# A nanobody against 4-oxalocrotonate tautomerase

The target is 4-oxalocrotonate tautomerase, a bacterial enzyme. The site spans two helices and nearby loops, one of them acidic.

Target sequence: MPLVRIDIRKGKDAAYRTALGHAVHDALVAIGAPQDDRFQVIAEHDAAGLVYDPDYLGIHRTDDVVFVQITFNDTRTLEQKKALFKHIVENMARSPGVKPGDVLINLVEVKKENWSFGNGEMPYAT

Starting nanobody: QVQLQESGGGLVQPGGSLRLSCAASGFTFSDFAMYWVRQAPEKGLEWVSTILGKRNRIYYKDSVKGRFTVSRDNAKNTLYLQMNSLKPEDAAQYYCAKGPLYDGDGFTEEFLDKYRGQGTQVTVSS

Modelled complex:
Amino acid sequence: MPLVRIDIRKGKDAAYRTALGHAVHDALVAIGAPQDDRFQVIAEHDAAGLVYDPDYLGIHRTDDVVFVQITFNDTRTLEQKKALFKHIVENMARSPGVKPGDVLINLVEVKKENWSFGNGEMPYAT
Amino acid sequence: QVQLQESGGGLVQPGGSLRLSCAASGFTFSDFAMYWVRQAPEKGLEWVSTILGKRNRIYYKDSVKGRFTVSRDNAKNTLYLQMNSLKPEDAAQYYCAKGPLYDGDGFTEEFLDKYRGQGTQVTVSS
């Protein structure tokens, strides 16, 4: 179950935000995630609310940065993670047209018992 | 119930070509991501290619990109894999699979057994 957060600057329309959500979801499905498992928060920020380093590690970034955080179980291989990063960047470059250098991705791996999907219940705990 | 039948495998020399087919039934084929995975002797399952049901996006493992082409014919409920420029490392049992490839527990091989065909053997040797 991936939980996705996408953070961008204000100034984009709903079609742009929808395309970002599809880009991440399609990349997760491409590496084998269930296609109906889609939980996303897509948030817009003014300049004070989203701050970035335009040249960190020699990678140029602009006000079109897209921060992607994905929380999921710690069961993916390194090869799956490499493919996921590549697919997200490629998908976003295709639609809505985000430059690869503007996409910053962070994976947060959790143990499966760290999930509650509602009612305060722990469906994966033994 | 989901039924998948692979065909088109065989013996080919290095540099040769094969076209695999996968006949699907028991689900709305066009709604689902479809996958090619392979397994060489004494090796784990390896993802090869994904074709999504929505937005028709296609993804390849890097080592096969440019040599393999996945396609689907939704009217015939059939998935295809055109394999060109075959190499010895491509020799494996090839399976088609209906998504997902894994569940929340990450036990992809056990989960995949329910949603893949019996496979078709590809052998590459002189």
């Amino acid at each position: 179950m991936p939980l996705v957060r996408i953070d961008i600057r204000k100034g984009k329309d709903a079609a742009y935000r929808t395309a970002l959500g599809h880009a991440v979801h399609d990349a997760l499905v491409a590496i084998g995630a269930p296609q109906d498992d889609r939980f996303q928060v897509i948030a817009e920020h003014d300049a004070a609310g989203l701050v970035y380093d335009p040249d960190y590690l020699g990678i140029h970034r602009t006000d079109d940065v897209v921060f992607v955080q994905i929380t999921f179980n710690d069961t993916r291989t390194l090869e799956q993670k490499k493919a996921l990063f590549k697919h997200i960047v490629e998908n976003m470059a295709r639609s809505p047209g985000v430059k690869p250098g503007d996409v910053l991705i962070n994976l947060v791996e959790v143990k499966k018992e760290n999930w509650s999907f509602g009612n305060g219940e722990m469906p994966y705990a033994t | 119930q989901v039924q998948l039948q692979e065909s088109g495998g065989g013996l080919v020399q290095p540099g040769g070509s094969l076209r695999l087919s996968c006949a699907a039934s028991g689900f709305t084929f066009s709604d689902f991501a479809m996958y090619w995975v392979r397994q060489a002797p004494e090796k784990g399952l390896e993802w090869v290619s994904t074709i999504l049901g929505k937005r028709n996006r296609i993804y390849y493992k890097d080592s096969v990109k440019g040599r393999f082409t996945v396609s689907r014919d939704n009217a015939k409920n059939t998935l295809y894999l055109q394999m060109n420029s075959l190499k010895p490392e491509d020799a494996a049992q090839y399976y088609c699979a209906k998504g997902p490839l894994y569940d929340g527990d990450g036990f992809t091989e056990e989960f995949l057994d329910k949603y893949r065909g019996q496979g078709t053997q590809v052998t590459v040797s002189s």

Every structure and binding effect here is a computer prediction, not a measurement. Numbering is sequential along each chain rather than by an antibody scheme. Each design modifies the parent sequence, meaning the best one so far.

## CDR3 and the target's backbone

The replacement D103G, in CDR3, is expected to enhance affinity greatly and enters the parent sequence. Asp103 has no stable partner, whereas Gly103 forms a backbone hydrogen bond to target Asp37. The binder's Pro100 and Leu101 gain backbone bonds with target Gln35 and Asp36, while Leu101 and Tyr102 leave target Gly32. Glycine's flexibility may let CDR3 settle along this loop.

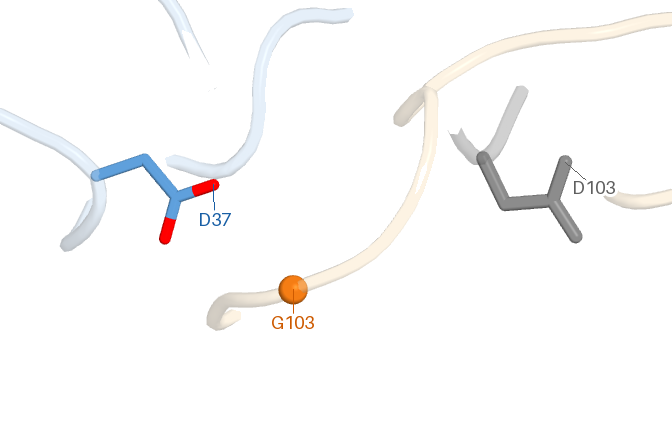
D103G near target Asp37, with the old binder laid onto the new pose (old side chain gray, new orange, target residues blue). Here and below, any dashes link polar atoms that lie close in one sampled model; the text follows the consensus of the predictions, so the two can differ.

Together, A33T and Y35W in CDR1 are strongly disfavored by the calculation. In the parent, Ala33 makes a backbone hydrogen bond to target Gln35, and Tyr35 bonds to target Val29's backbone and rests against Gly32. The variant cannot be placed reliably. Either larger side chain might crowd the interface.

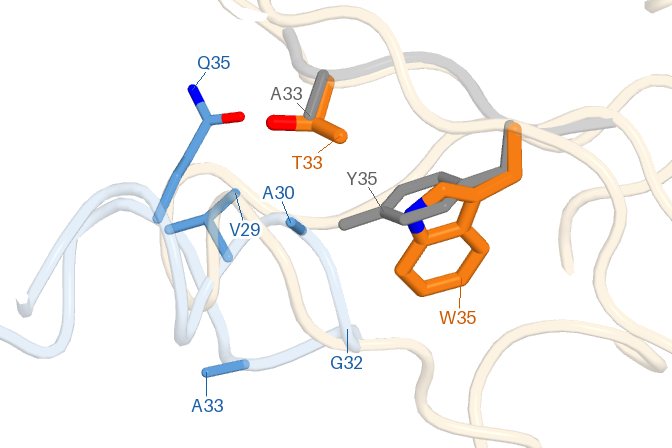
A33T and Y35W laid onto the parent's pose, with target Val29, Ala30, Gly32 and Gln35.

With T50V in CDR2, the modelled interaction gets much weaker. Thr50 lies against target Ala30 and hydrogen-bonds to its backbone, but the valine design has no dependable binding position. Valine is similar in shape, which points to the missing hydroxyl as the cause.

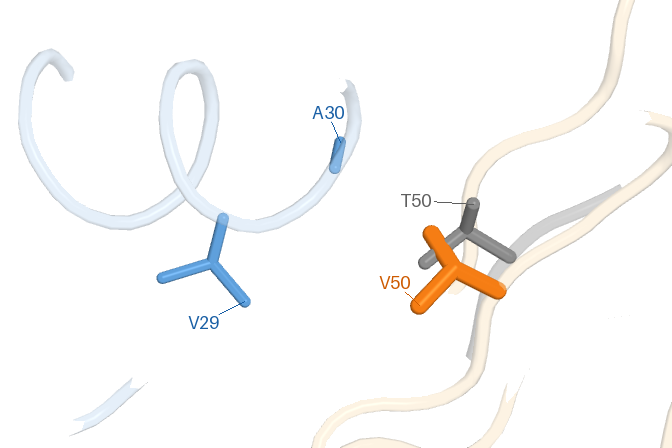
T50V beside target Val29 and Ala30.

A design carrying G103Y and G104I is far less likely to bind, by the model. The glycines make backbone hydrogen bonds to target Asp37 and Met1; without them, no convincing complex emerges. Bulky side chains may obstruct this part of CDR3, though their effects cannot be separated.

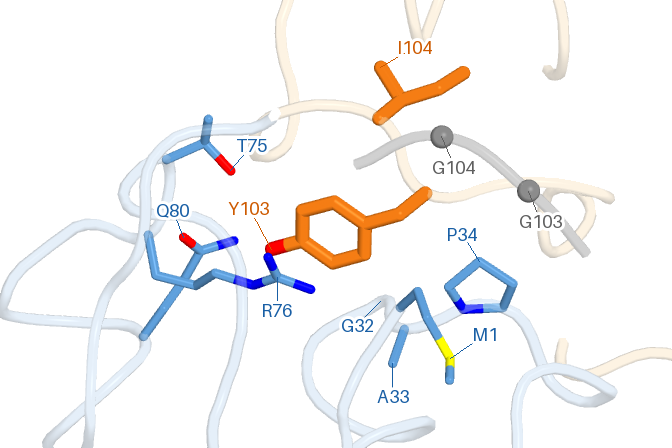
G103Y and G104I laid onto the parent's pose, with target Met1, Gly32, Pro34 and Arg76.

## Facing target Gln35 and Asp36

Y102R is computed to be favorable and is carried forward. Tyr102 only grazes target Pro34, Asp36 and Asp37, while arginine lies against Asp36 and forms a salt bridge with it. Positive charge appears to suit this acidic patch, even though binder Phe32 loosens its contact with target Gln35.

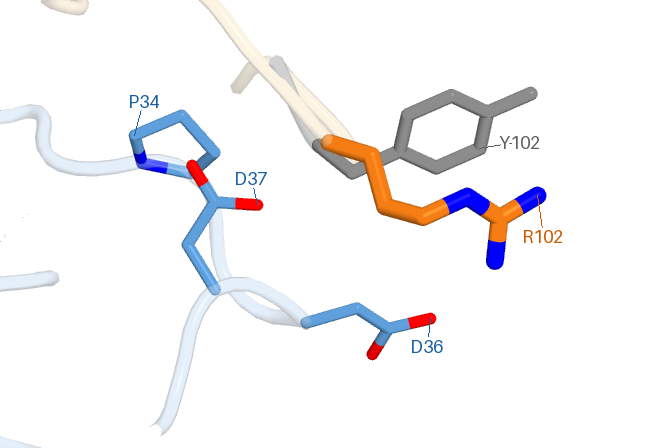
Y102R with target Pro34, Asp36 and Asp37.

F32H in CDR1 leaves predicted affinity about the same, so the parent keeps phenylalanine. Both rings merely brush target Gln35, which suggests there is little to gain or lose in the exchange.

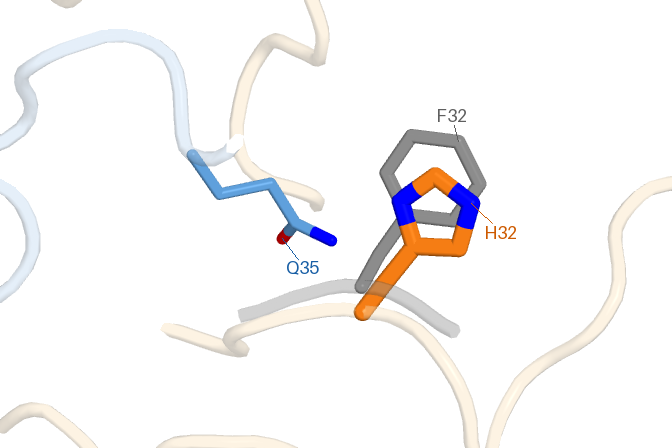
F32H next to target Gln35.

## The helices and target Arg76

Combining R55D with D105S is expected to reduce affinity sharply. In CDR2, Arg55 hydrogen-bonds to target His22 and pairs with Asp26; aspartate instead sets one negative charge beside another. In CDR3, Asp105 bonds to target Asn73 and forms a salt bridge with Arg76, while serine only skims target Gly32 and Thr75. Either lost charge pair could matter, and a new one between binder Lys61 and target Glu79 does not compensate.

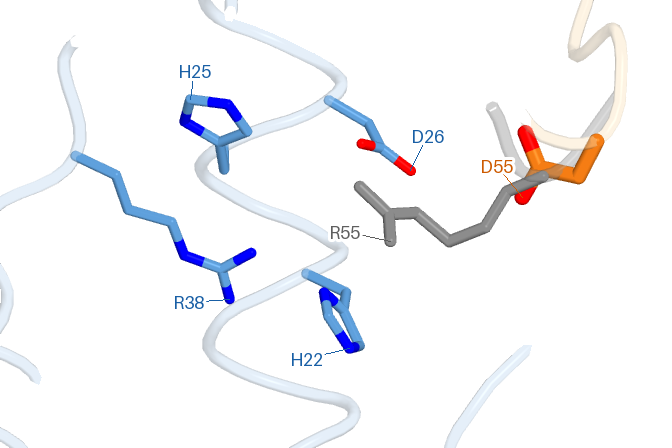
R55D among target His22, His25, Asp26 and Arg38.

The calculation also strongly disfavors Y59F with D105S. Tyr59 in CDR2 sits against target Ala30, His87 and Asn91, hydrogen-bonding to Asn91. Phenylalanine lacks its hydroxyl, and serine lacks the charge that pairs with target Arg76. The variant's placement is uncertain, and neither replacement can be blamed alone.

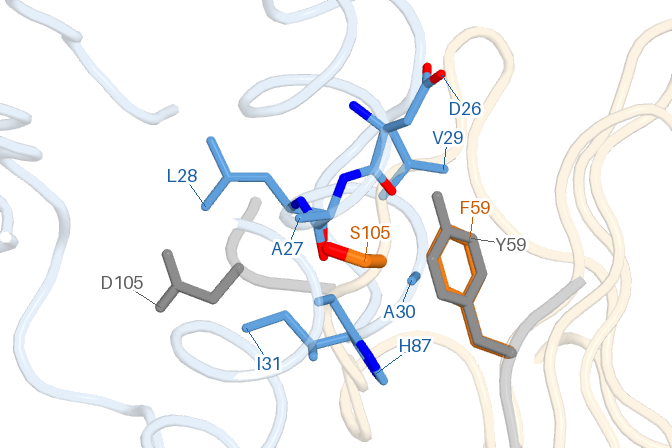
Y59F and D105S laid onto the parent's pose, with target Asp26 through Ile31 and His87.

## The acidic loop and its neighbouring helix

R102G makes the modelled interaction weaker. Glycine gives up the packing and salt bridge with target Asp36, leaving only glancing contact with Pro34 and Asp37. Flexibility seems a poor substitute for a charged side chain here.

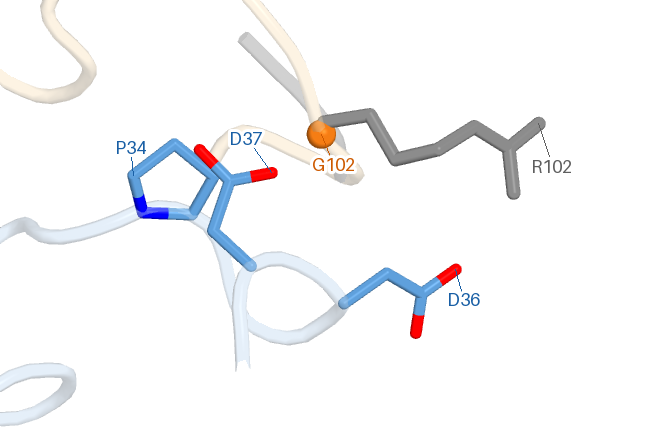
R102G with target Pro34, Asp36 and Asp37.

Next door, G103R is computed to be highly unfavorable. Arginine keeps the backbone hydrogen bond to target Asp37, so the contacts do not explain the drop. The loop may need a backbone shape that glycine adopts more easily.

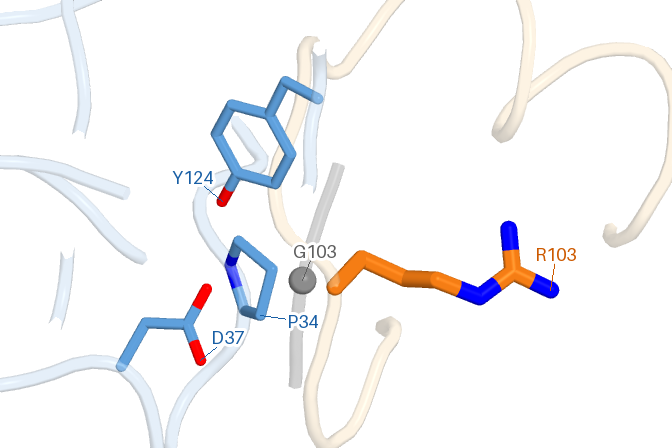
G103R near target Pro34, Asp37 and Tyr124.

With R102L, the nanobody is less likely to bind, by the model. Leucine still rests against target Asp36 but cannot form arginine's salt bridge, suggesting that charge contributes more than filling the space alone does.

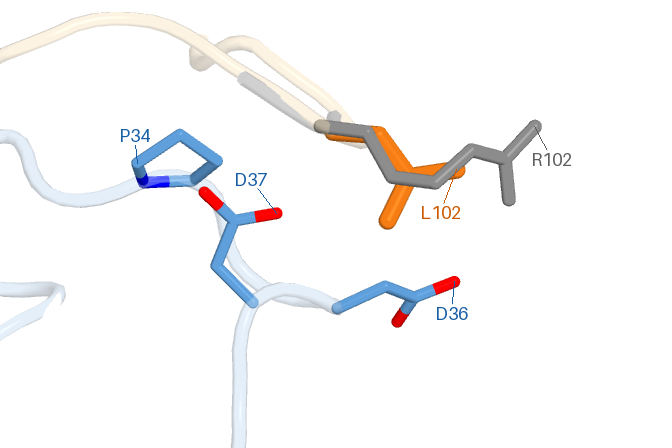
R102L beside target Pro34, Asp36 and Asp37.

L52I in CDR2 is computed to be roughly neutral and is not kept. Both isomers lie against target Asp26 and Val29, so this helical surface apparently accepts either branching pattern.

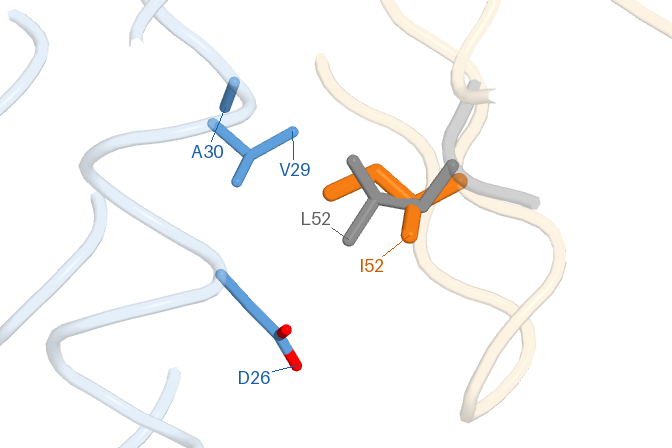
L52I with target Asp26, Val29 and Ala30.

Pairing F32H with G103H is expected to reduce affinity greatly. Binder position 32 still makes only faint contact with target Gln35. His103 retains the backbone bond to target Asp37 and adds packing and a hydrogen bond with Tyr124, so lost contacts are not the explanation. Because F32H alone changes little, losing glycine is the likelier cause.

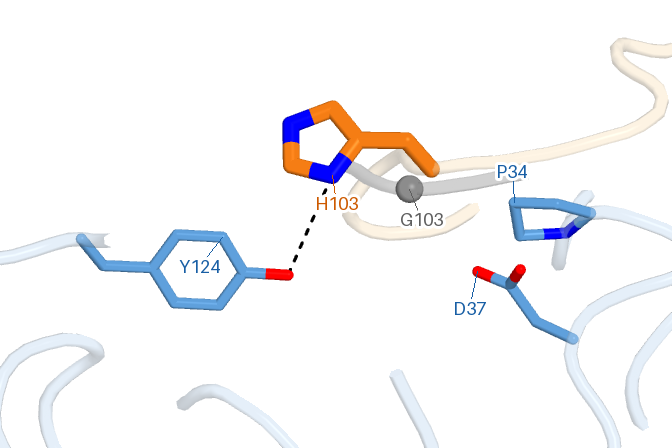
G103H near target Pro34, Asp37 and Tyr124.

G103K with F107N is disfavored by the calculation. Lysine preserves the backbone bond to target Asp37. Phe107 covers target Ile31 and Gly32, whereas asparagine finds no lasting partner, although binder Phe111 now reaches Gly32. The cost could come from lost hydrophobic packing, lost flexibility or both.

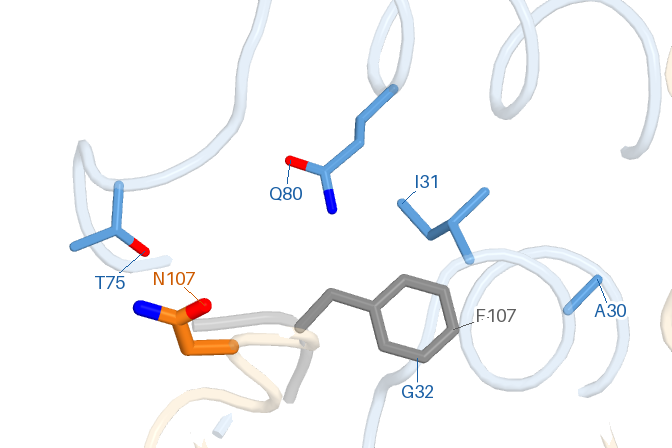
F107N with target Ala30, Ile31, Gly32, Thr75 and Gln80.

Under G103D, which restores the starting residue, the modelled interaction gets far weaker. Gly103 bonds through its backbone to target Asp37, but the aspartate design has no trustworthy placement. Repulsion from the acidic loop may add to the general cost of a side chain here.

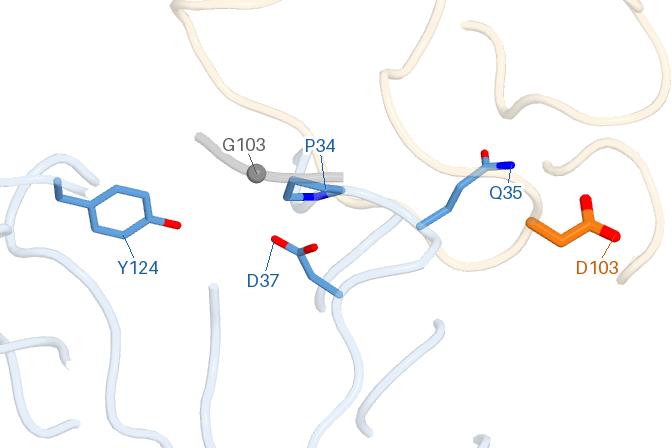
G103D laid onto the parent's pose, with target Pro34, Gln35, Asp37 and Tyr124.

## Charges along CDR3

L101R and R102K together are expected to enhance affinity, and both join the parent sequence. Arg101 keeps leucine's backbone bonds with target Gln35 and Asp36 and takes over the salt bridge to Asp36. Lys102 still lies against that aspartate, and binder Phe32 regains its packing with target Gln35. Extra positive charge plausibly suits the loop, but neither replacement can be credited alone.

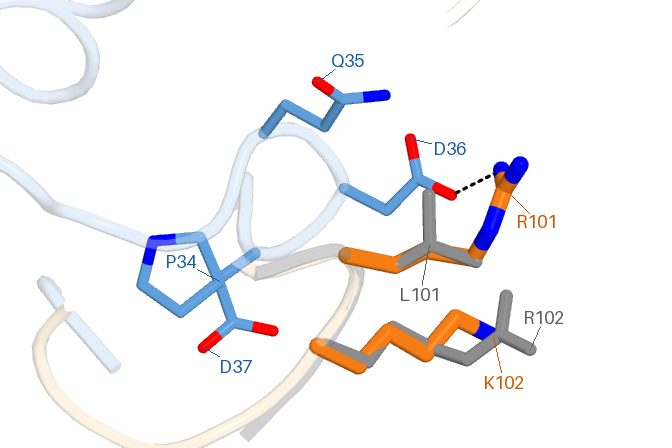
L101R and R102K with target Pro34, Gln35, Asp36 and Asp37.

D105Y is computed to be very unfavorable. Tyrosine trades the salt bridge with target Arg76 for packing against target Lys112, and binder Phe32 eases away from target Gln35. The aromatic contact apparently cannot replace the charge pair.

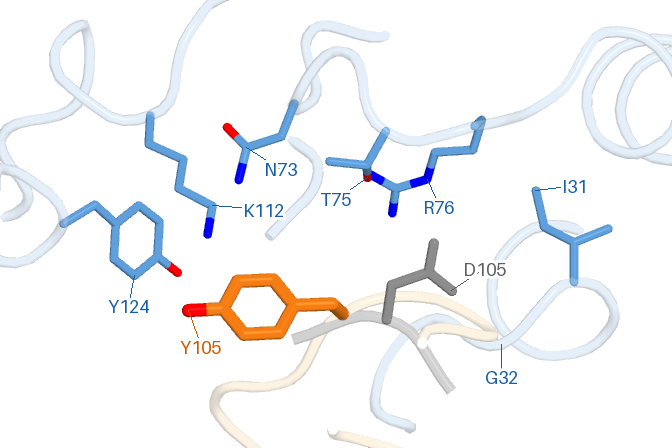
D105Y among target Asn73, Thr75, Arg76 and Lys112.

## What this target wants

The best design carries L101R, Y102K and D103G. Its interface is confidently modelled, and its predicted binding is far stronger than that of the starting nanobody.

Best sequence: QVQLQESGGGLVQPGGSLRLSCAASGFTFSDFAMYWVRQAPEKGLEWVSTILGKRNRIYYKDSVKGRFTVSRDNAKNTLYLQMNSLKPEDAAQYYCAKGPRKGGDGFTEEFLDKYRGQGTQVTVSS

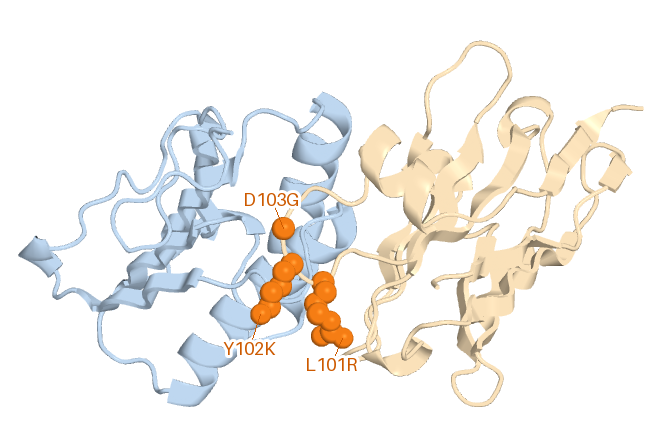
The final complex, with the target pale blue, the binder pale orange and side chains that differ from the start as orange spheres.

The predictions favor a CDR3 whose backbone follows target Gln35 through Asp37, with positive side chains at binder positions 101 and 102 and glycine at 103. Charge preferences are local: binder Asp105 pairs with target Arg76, and binder Arg55 with target Asp26.

Along the helices, they favor a small hydroxyl-bearing residue, threonine, at binder position 50, and accept leucine or isoleucine at 52. Position 32 tolerates histidine. The binder's Ala33, Tyr35, Arg55, Tyr59, Gly104 and Phe107 look worth keeping, although the evidence for each comes from paired replacements.

The calculations argue against a side chain at binder position 103, even one that adds contacts, and against removing the hydroxyl at 50, neutralizing 102 or 105, or placing negative charge beside the target's aspartates.